The binder covers a patch of a DUF559 domain-containing protein from Alphaproteobacteria where an alanine-rich helix lies beside a β-strand. It is a nanobody, followed here through a ranked series of variants. Every complex is a computed model, so the structures and binding outcomes are predictions rather than measurements.

Target: MRGLRLIETRRARRLRREATSAEKIVWSRLRNRSLGGFKFIRQEPIGPFIADFICRERRLIVEIDGETHSSAEEIADDARRTAFLSAQGYRIIRFTNQAVYENAEAVADAILRALDEAPA

Starting design: ELQLVESGGGLVQAGGSLTVSCAASGRSISNFLLGWSRQAPGKERELVAVILPSGDTTYADTVKGRFTISRDNAKNTLYLQMNSLKPEDTAMYYCAAFEEGILTRTYWGQGTQVTVSG

Modelled complex:
């Protein structure tokens, strides 16, 4: 099963470009073990989905998501993804594009705190 | 802390019906997005039904028209009515609650086994 990148419209392509800019900002903070010494991989397949950023050691996924879920089907699709990842032992931390643009340091700090809170 | 306990599973013949229940405790379920997942041996866990706080429902194509999810917020209980059961529906059924936030949290029950004999 494929991830959330499947259906391409002009609108979807524009939204992905905007998310990519915020993703680049976050990646600059994560790459080369720059945040707490933890290794992140970007755009990594996990099951039928693609994770924006994943730290396998701490089972933490970071998602930069500009999408608004307005329909029941969109919300259910997100719940299916969350349920699959949770069953694999992953935690998901999410930020909007705007949150990244407004304060990338706060985003990095939140990610680091989640990394330091080891799962039980 | 939210705790979820499923019940009502069992052996049922193909074509039959069964209701499974999920009793929640520790917190109210009224503001949670809730769902039922199932996992057959050798398969990945599949979310088959979702009910939103609004009451809106969605279903996986494999169960649409046969399964009905519902909730009773006063009883803090989630239900799944399963009709026209098929052997392919045999699985461990798990109740799930999804808490939104910066760091998402999913609560799972321990599951209840549903076995559909052909």
């Amino acid at each position: 099963m494929r991830g959330l990148r499947l259906i391409e419209t002009r609108r979807a392509r524009r939204l992905r470009r905007e998310a990519t800019s915020a993703e680049k900002i976050v990646w600059s903070r994560l790459r080369n073990r720059s945040l707490g010494g933890f290794k992140f991989i970007r755009q990594e397949p996990i099951g039928p989905f693609i994770a924006d950023f994943i730290c396998r050691e701490r089972r933490l996924i970071v998602e930069i998501d500009g999408e608004t879920h307005s329909s029941a089907e969109e919300i259910a699709d997100d719940a299916r993804r969350t349920a699959f990842l949770s069953a694999q032992g992953y935690r998901i931390i999410r930020f909007t594009n705007q949150a990244v643009y407004e304060n990338a340091e706060a985003v990095a700090d939140a990610i680091l705190r989640a990394l330091d809170e080891a799962p039980a | 802390e939210l705790q979820l306990v499923e019940s009502g599973g069992g052996l049922v013949q193909a074509g039959g019906s069964l209701t499974v229940s999920c009793a929640a405790s520790g917190r109210s379920i009224s503001n949670f997005l809730l769902g039922w997942s199932r996992q057959a041996p050798g398969k990945e866990r599949e979310l088959v039904a979702v009910i939103l706080p609004s009451g809106d429902t969605t279903y996986a194509d494999t169960v649409k028209g046969r399964f009905t999810i519902s909730r009773d917020n006063a009883k803090n209980t989630l239900y799944l009515q399963m009709n026209s059961l098929k052997p392919e529906d045999t699985a461990m059924y798990y109740c799930a609650a999804f808490e939104e936030g910066i760091l998402t949290r999913t609560y799972w029950g321990q599951g209840t086994q549903v076995t559909v004999s052909g």

Residues are numbered sequentially along each chain, not by an antibody scheme. All changes are in the binder and are made to the running best, initially the starting design.

Q: L33 in CDR1 touches target I75 and A79, and L52 in CDR2 touches target A72 and I75. What do L33D and L52V do?

A: The modelled interaction gets much weaker, with no reliable pose, so the start remains the running best. A charge against nonpolar helix residues is probably costly, though the shorter valine may contribute.

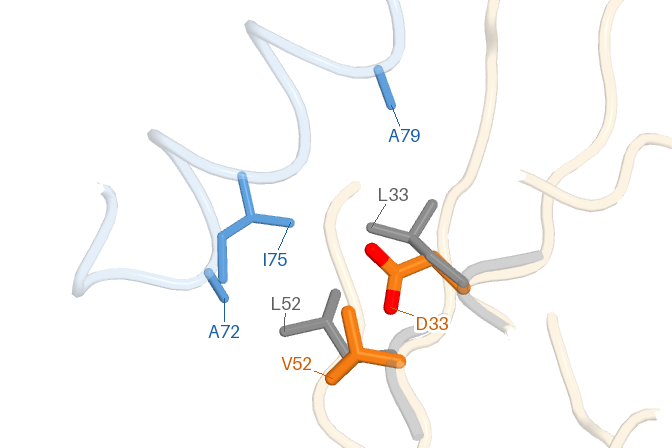
L33D and L52V, laid onto the earlier pose, with old side chains gray, new ones orange, and target A72, I75 and A79 blue. The close-ups each come from a single predicted structure, whose polar contacts are dashed; the text counts only contacts that most of the models share.

Q: In CDR3, F98 rests on target A79, T82 and A83, and L103 on target I93. How do F98T and L103F fare?

A: They come out far behind in the prediction and are dropped. The binder cannot be placed confidently. Threonine may cover too little helix, or phenylalanine may fit the strand poorly.

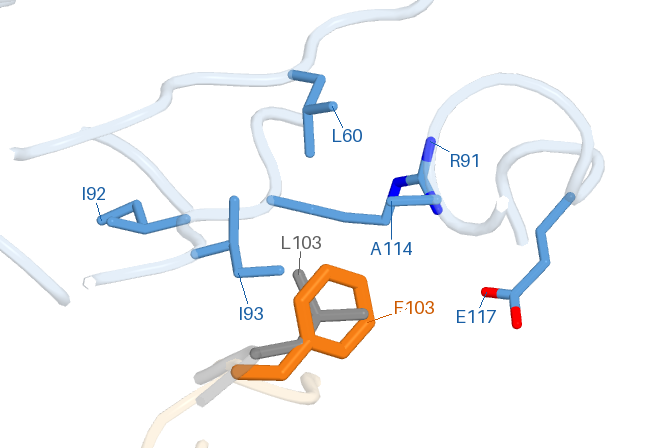
L103F near target L60, I93 and A114.

Q: CDR3's E100 sits near the like-charged target D78, while I102 touches target I93 and F95 and bonds backbone to backbone with target R94. What follows from E100A and I102L?

A: Predicted binding is about the same, and neither is kept. A100 has no steady contact, and L102 does what isoleucine did. Relief of the repulsion may be offset by packing lost elsewhere along the helix.

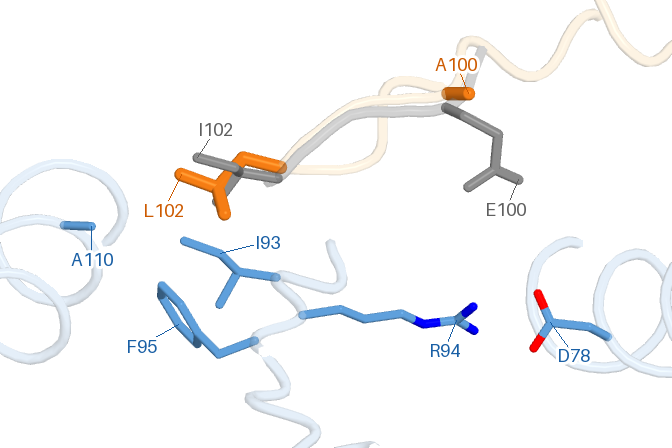
E100A and I102L with target D78, I93, R94 and F95.

Q: What happens when F98, against target A79, T82 and A83, is changed alone, as F98M?

A: This design is predicted to bind better and becomes the running best. M98 lies against target A83 and S86, and the pose shifts. Binder L33, V50 and L52 gain contact with target T82, A83 and A76 respectively, while some other contacts go. A slimmer, flexible side chain may let the binder settle better on the helix.

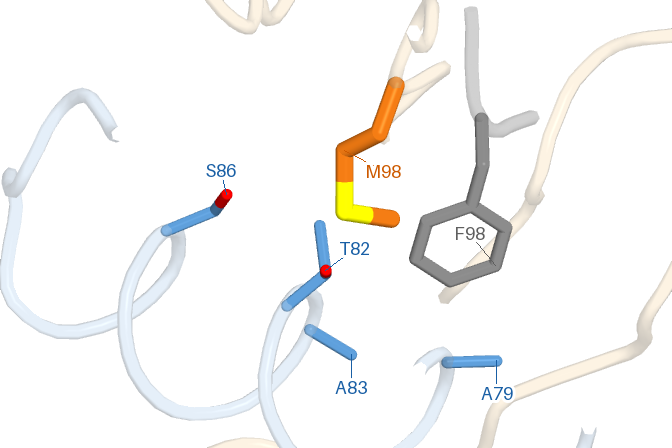
F98M with target A79, T82, A83 and S86.

Q: L103 touches target I93, and T106, also in CDR3, now hydrogen-bonds to target S86. What do L103M and T106K bring?

A: The pair is computed to be highly unfavorable and is discarded. No dependable pose emerges. Lysine may be too long to replace threonine's bond, but methionine could share the blame.

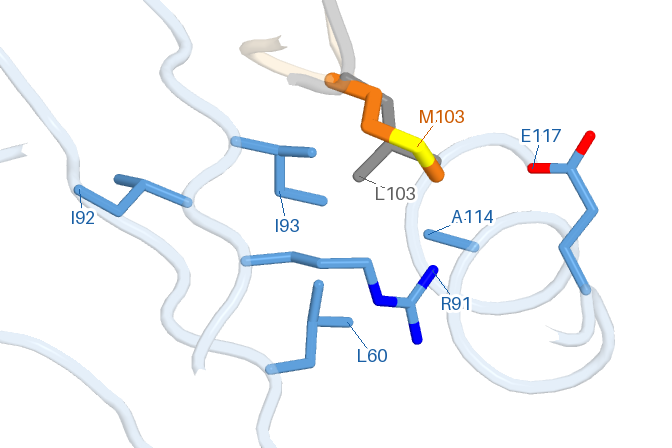
L103M near target L60, I93 and A114.

Q: I102 meets target I93 and pairs with the backbone of target R94. What does I102Y do?

A: The prediction hardly moves, and isoleucine stays. Y102 keeps both interactions and also reaches target F95. A backbone bond needs no particular side chain, which may explain the tolerance.

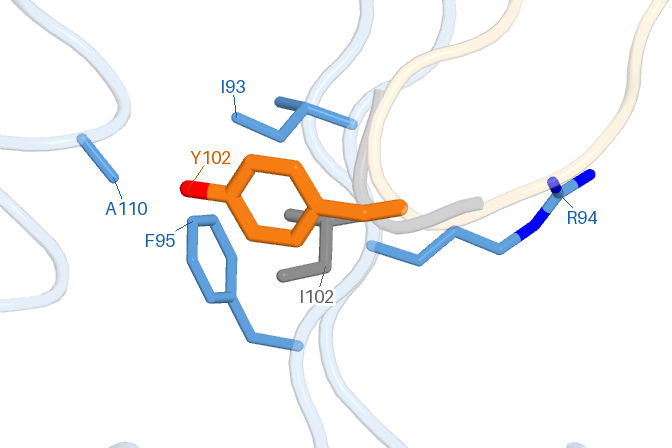
I102Y with target I93, R94 and F95.

Q: Binder I102 and L103 both lean on target I93. What about I102T with L103Q?

A: They are predicted to weaken binding and are not kept. T102 retains the backbone bond but loses its packing, and Q103 only grazes the target. Reduced nonpolar cover of target I93 probably outweighs binder E100's new hydrogen bond to target T82.

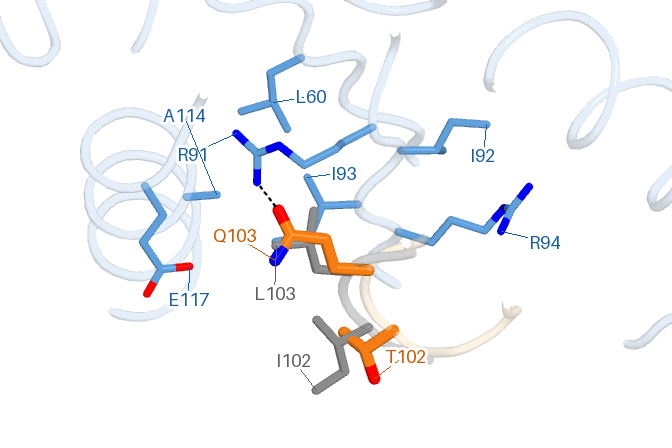
I102T and L103Q with target I93, R94 and A114.

Q: CDR3's T104 packs against target I92 and bonds to its backbone through both backbone and side chain. T106 bonds to target S86. How do T104S and T106G compare?

A: The design falls far behind in the prediction and is set aside. Its placement is uncertain. Serine lacks threonine's methyl group and glycine has no side chain, so the loop may lose both contact and stiffness.

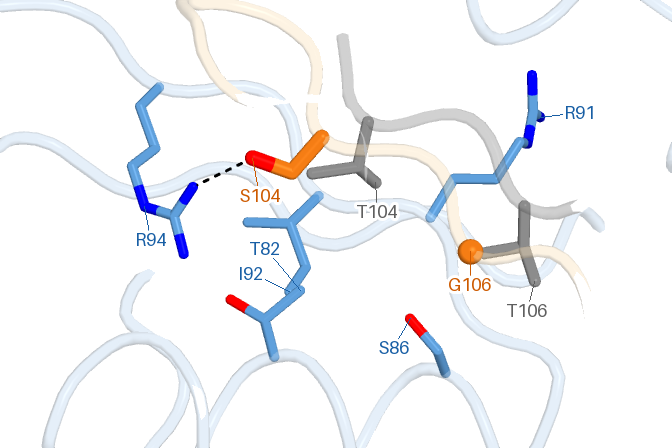
T104S and T106G with target S86 and I92.

Q: L52 covers target A76 and A79, and I102 lies on target I93. What results from L52V and I102V?

A: Predicted binding is much worse, so both are dropped. V52 touches target I75 instead, and binder T58 loses its hydrogen bond to target R80. V102 keeps the old contacts and adds target F95. A looser fit on the helix is plausible, but the contacts do not explain so large a loss.

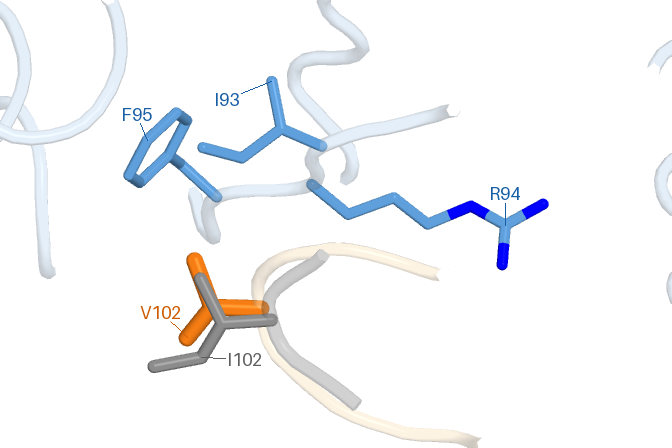
I102V with target I93, R94 and F95.

Q: In CDR2, L52 rests on target A76 and A79, while D56 only brushes target A76. What do L52I and D56L do?

A: The design comes out about level in the prediction, leaving the running best in place. I52 makes only slight contact, L56 packs against target A72 and A76, and binder T58 again loses its bond. New packing may balance what is lost.

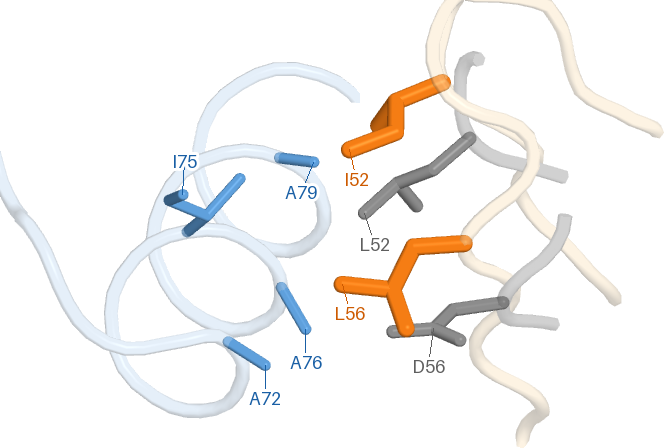
L52I and D56L with target A72, A76 and A79.

Q: L103 sits against target I93. What is the effect of L103E?

A: The modelled interaction gets weaker, and leucine stays. E103 still touches target I93 and forms a salt bridge with target R91, but lies near target E117. Repulsion and the cost of partly burying a charge probably exceed the bridge's value.

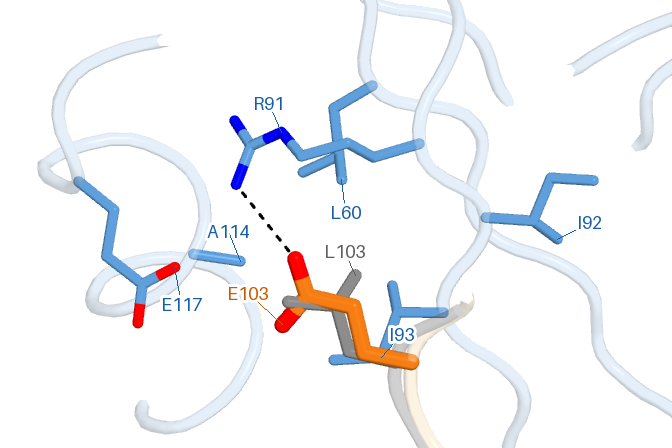
L103E with target R91, I93 and E117.

Q: L33 touches target A79 and T82, and CDR2's V50 touches target A83. How do L33D and V50A fare?

A: They are predicted to weaken binding greatly and are rejected. As in the earlier design with L33D, no reliable pose appears. Aspartate probably suits this helix face poorly, though neither design isolates it.

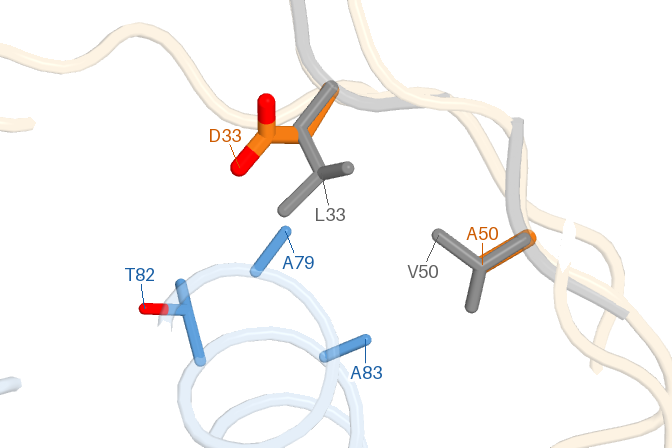
L33D and V50A, laid onto the earlier pose, with target A79, T82 and A83.

Q: What if the leucine on target I93 becomes an amide of similar size, with L103N?

A: This is computed to be very unfavorable, and the running best stands. The binder has no convincing placement. Size alone seems insufficient here, and leucine's nonpolar character probably matters.

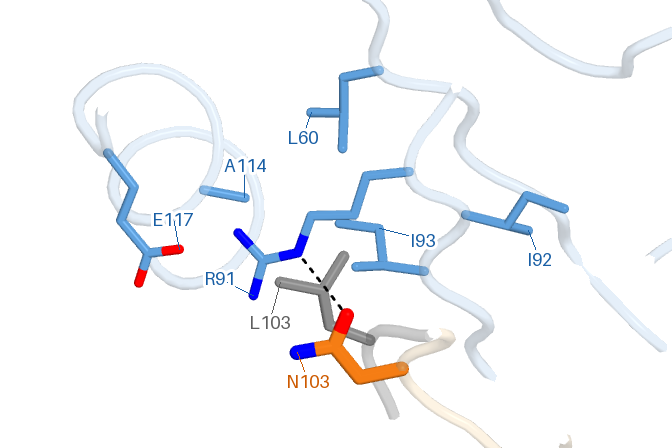
L103N near target L60, I93 and A114.

Q: N31 in CDR1 has no lasting target contact, and M98 touches target A83 and S86. What comes of N31T and M98I?

A: The modelled interaction gets much stronger, and both changes join the running best. T31 also lacks steady contact and I98 has methionine's partners, so the contacts leave the gain unexplained. The stiffer isoleucine may fit more snugly, or threonine may shape CDR1, but their effects cannot be separated.

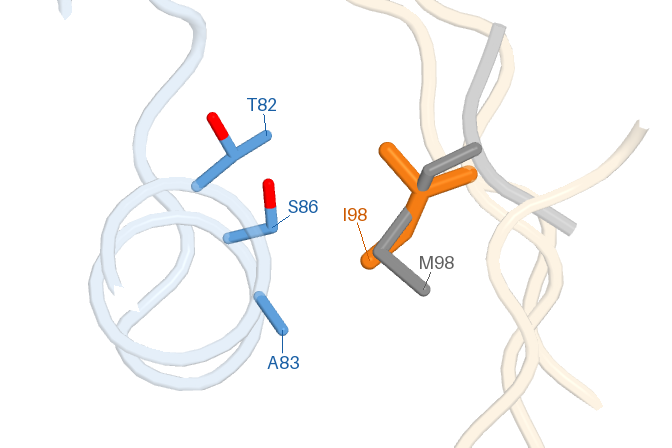
M98I with target T82, A83 and S86.

Q: T104 holds the backbone of target I92 through its own backbone and its hydroxyl. What does T104Q do?

A: The design is predicted to bind far worse, so threonine stays. Q104 keeps the backbone pairing but loses the side-chain bond, and packing shifts elsewhere. Threonine's short, branched shape probably positions its hydroxyl for the strand.

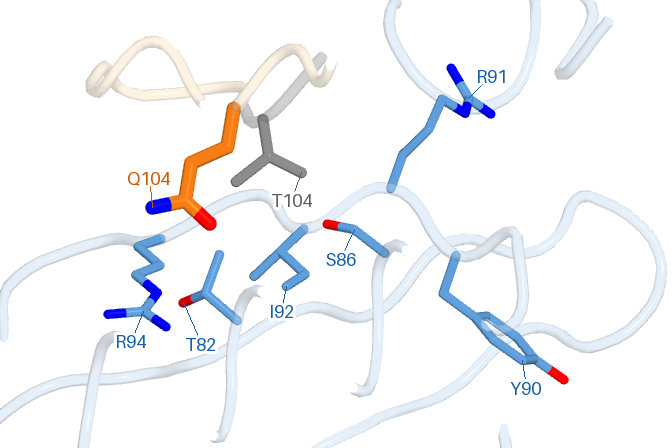
T104Q with target T82, S86 and I92.

Q: L103 now touches target I93 and A114. How does L103F do alone?

A: It comes out far behind in the prediction and is not kept. F103 touches the same residues, so the contacts give no clear cause. The flat, larger ring may fit this site less well.

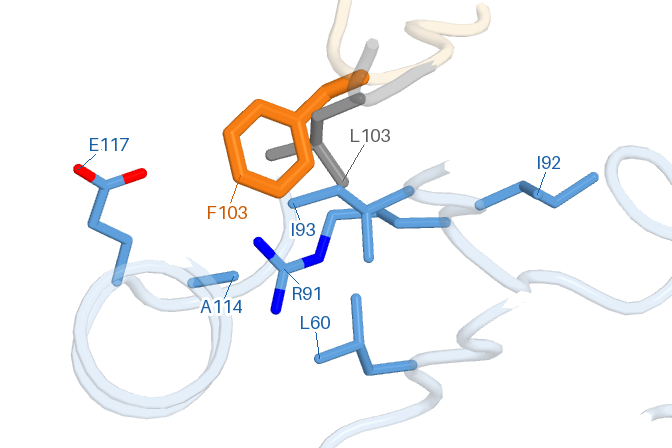
L103F with target I93, A114 and E117.

Q: With L103 on target I93 and A114, and T104 bonded to target I92, what do L103D and T104E produce?

A: Computed binding is much weaker, and both are discarded. No trustworthy pose remains. The changes remove a nonpolar side chain and a hydroxyl, and may bring repulsion from target E117.

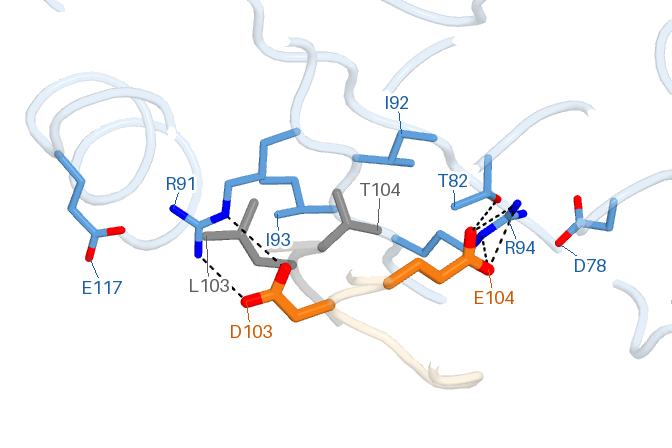
L103D and T104E with target I92, I93 and E117.

Q: L52 lies on target A76 and A79, while E100 bonds to target T82 near target D78. What about L52R and E100Q?

A: The pair is predicted to weaken binding sharply and is dropped. The pose is unresolved. A long, charged arginine probably suits the alanine surface badly, though glutamine's share is unknown.

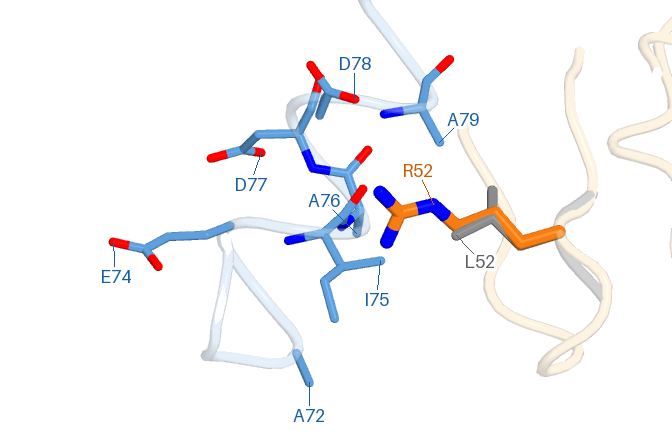
L52R, laid onto the earlier pose, with target A76, D78 and A79.

The overall best carries N31T and F98I, the latter by way of methionine. It is predicted to bind far better than the start, with moderate confidence in its modelled interface.

Final design: ELQLVESGGGLVQAGGSLTVSCAASGRSISTFLLGWSRQAPGKERELVAVILPSGDTTYADTVKGRFTISRDNAKNTLYLQMNSLKPEDTAMYYCAAIEEGILTRTYWGQGTQVTVSG

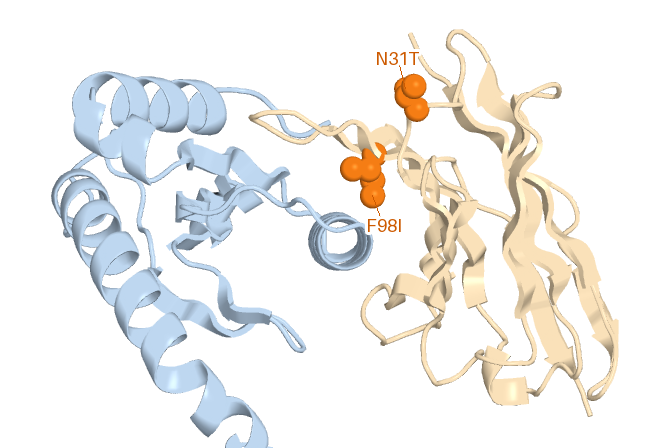
The final complex, with the target pale blue, the binder pale orange, and the side chains changed by N31T and F98I as orange spheres.

On the target's helix, the predictions favor nonpolar cover from binder L33, L47, V50, L52, I98 and W108. At position 98, methionine beats phenylalanine, and isoleucine does better still when accompanied by T31.

On the target's strand, they favor backbone pairing from binder positions 102 and 104 to target R94 and I92. Position 102 accepts isoleucine, leucine or tyrosine. Position 103 prefers leucine against target I93 and A114, and position 104 prefers threonine with its additional hydrogen bond.

The predictions argue against polar, acidic or aromatic replacements at binder 103, even one that gains a salt bridge, and against long polar side chains at 104. On the weaker evidence of paired changes, they also discourage charge at 33 or 52, valine at 52, and lysine or glycine at 106.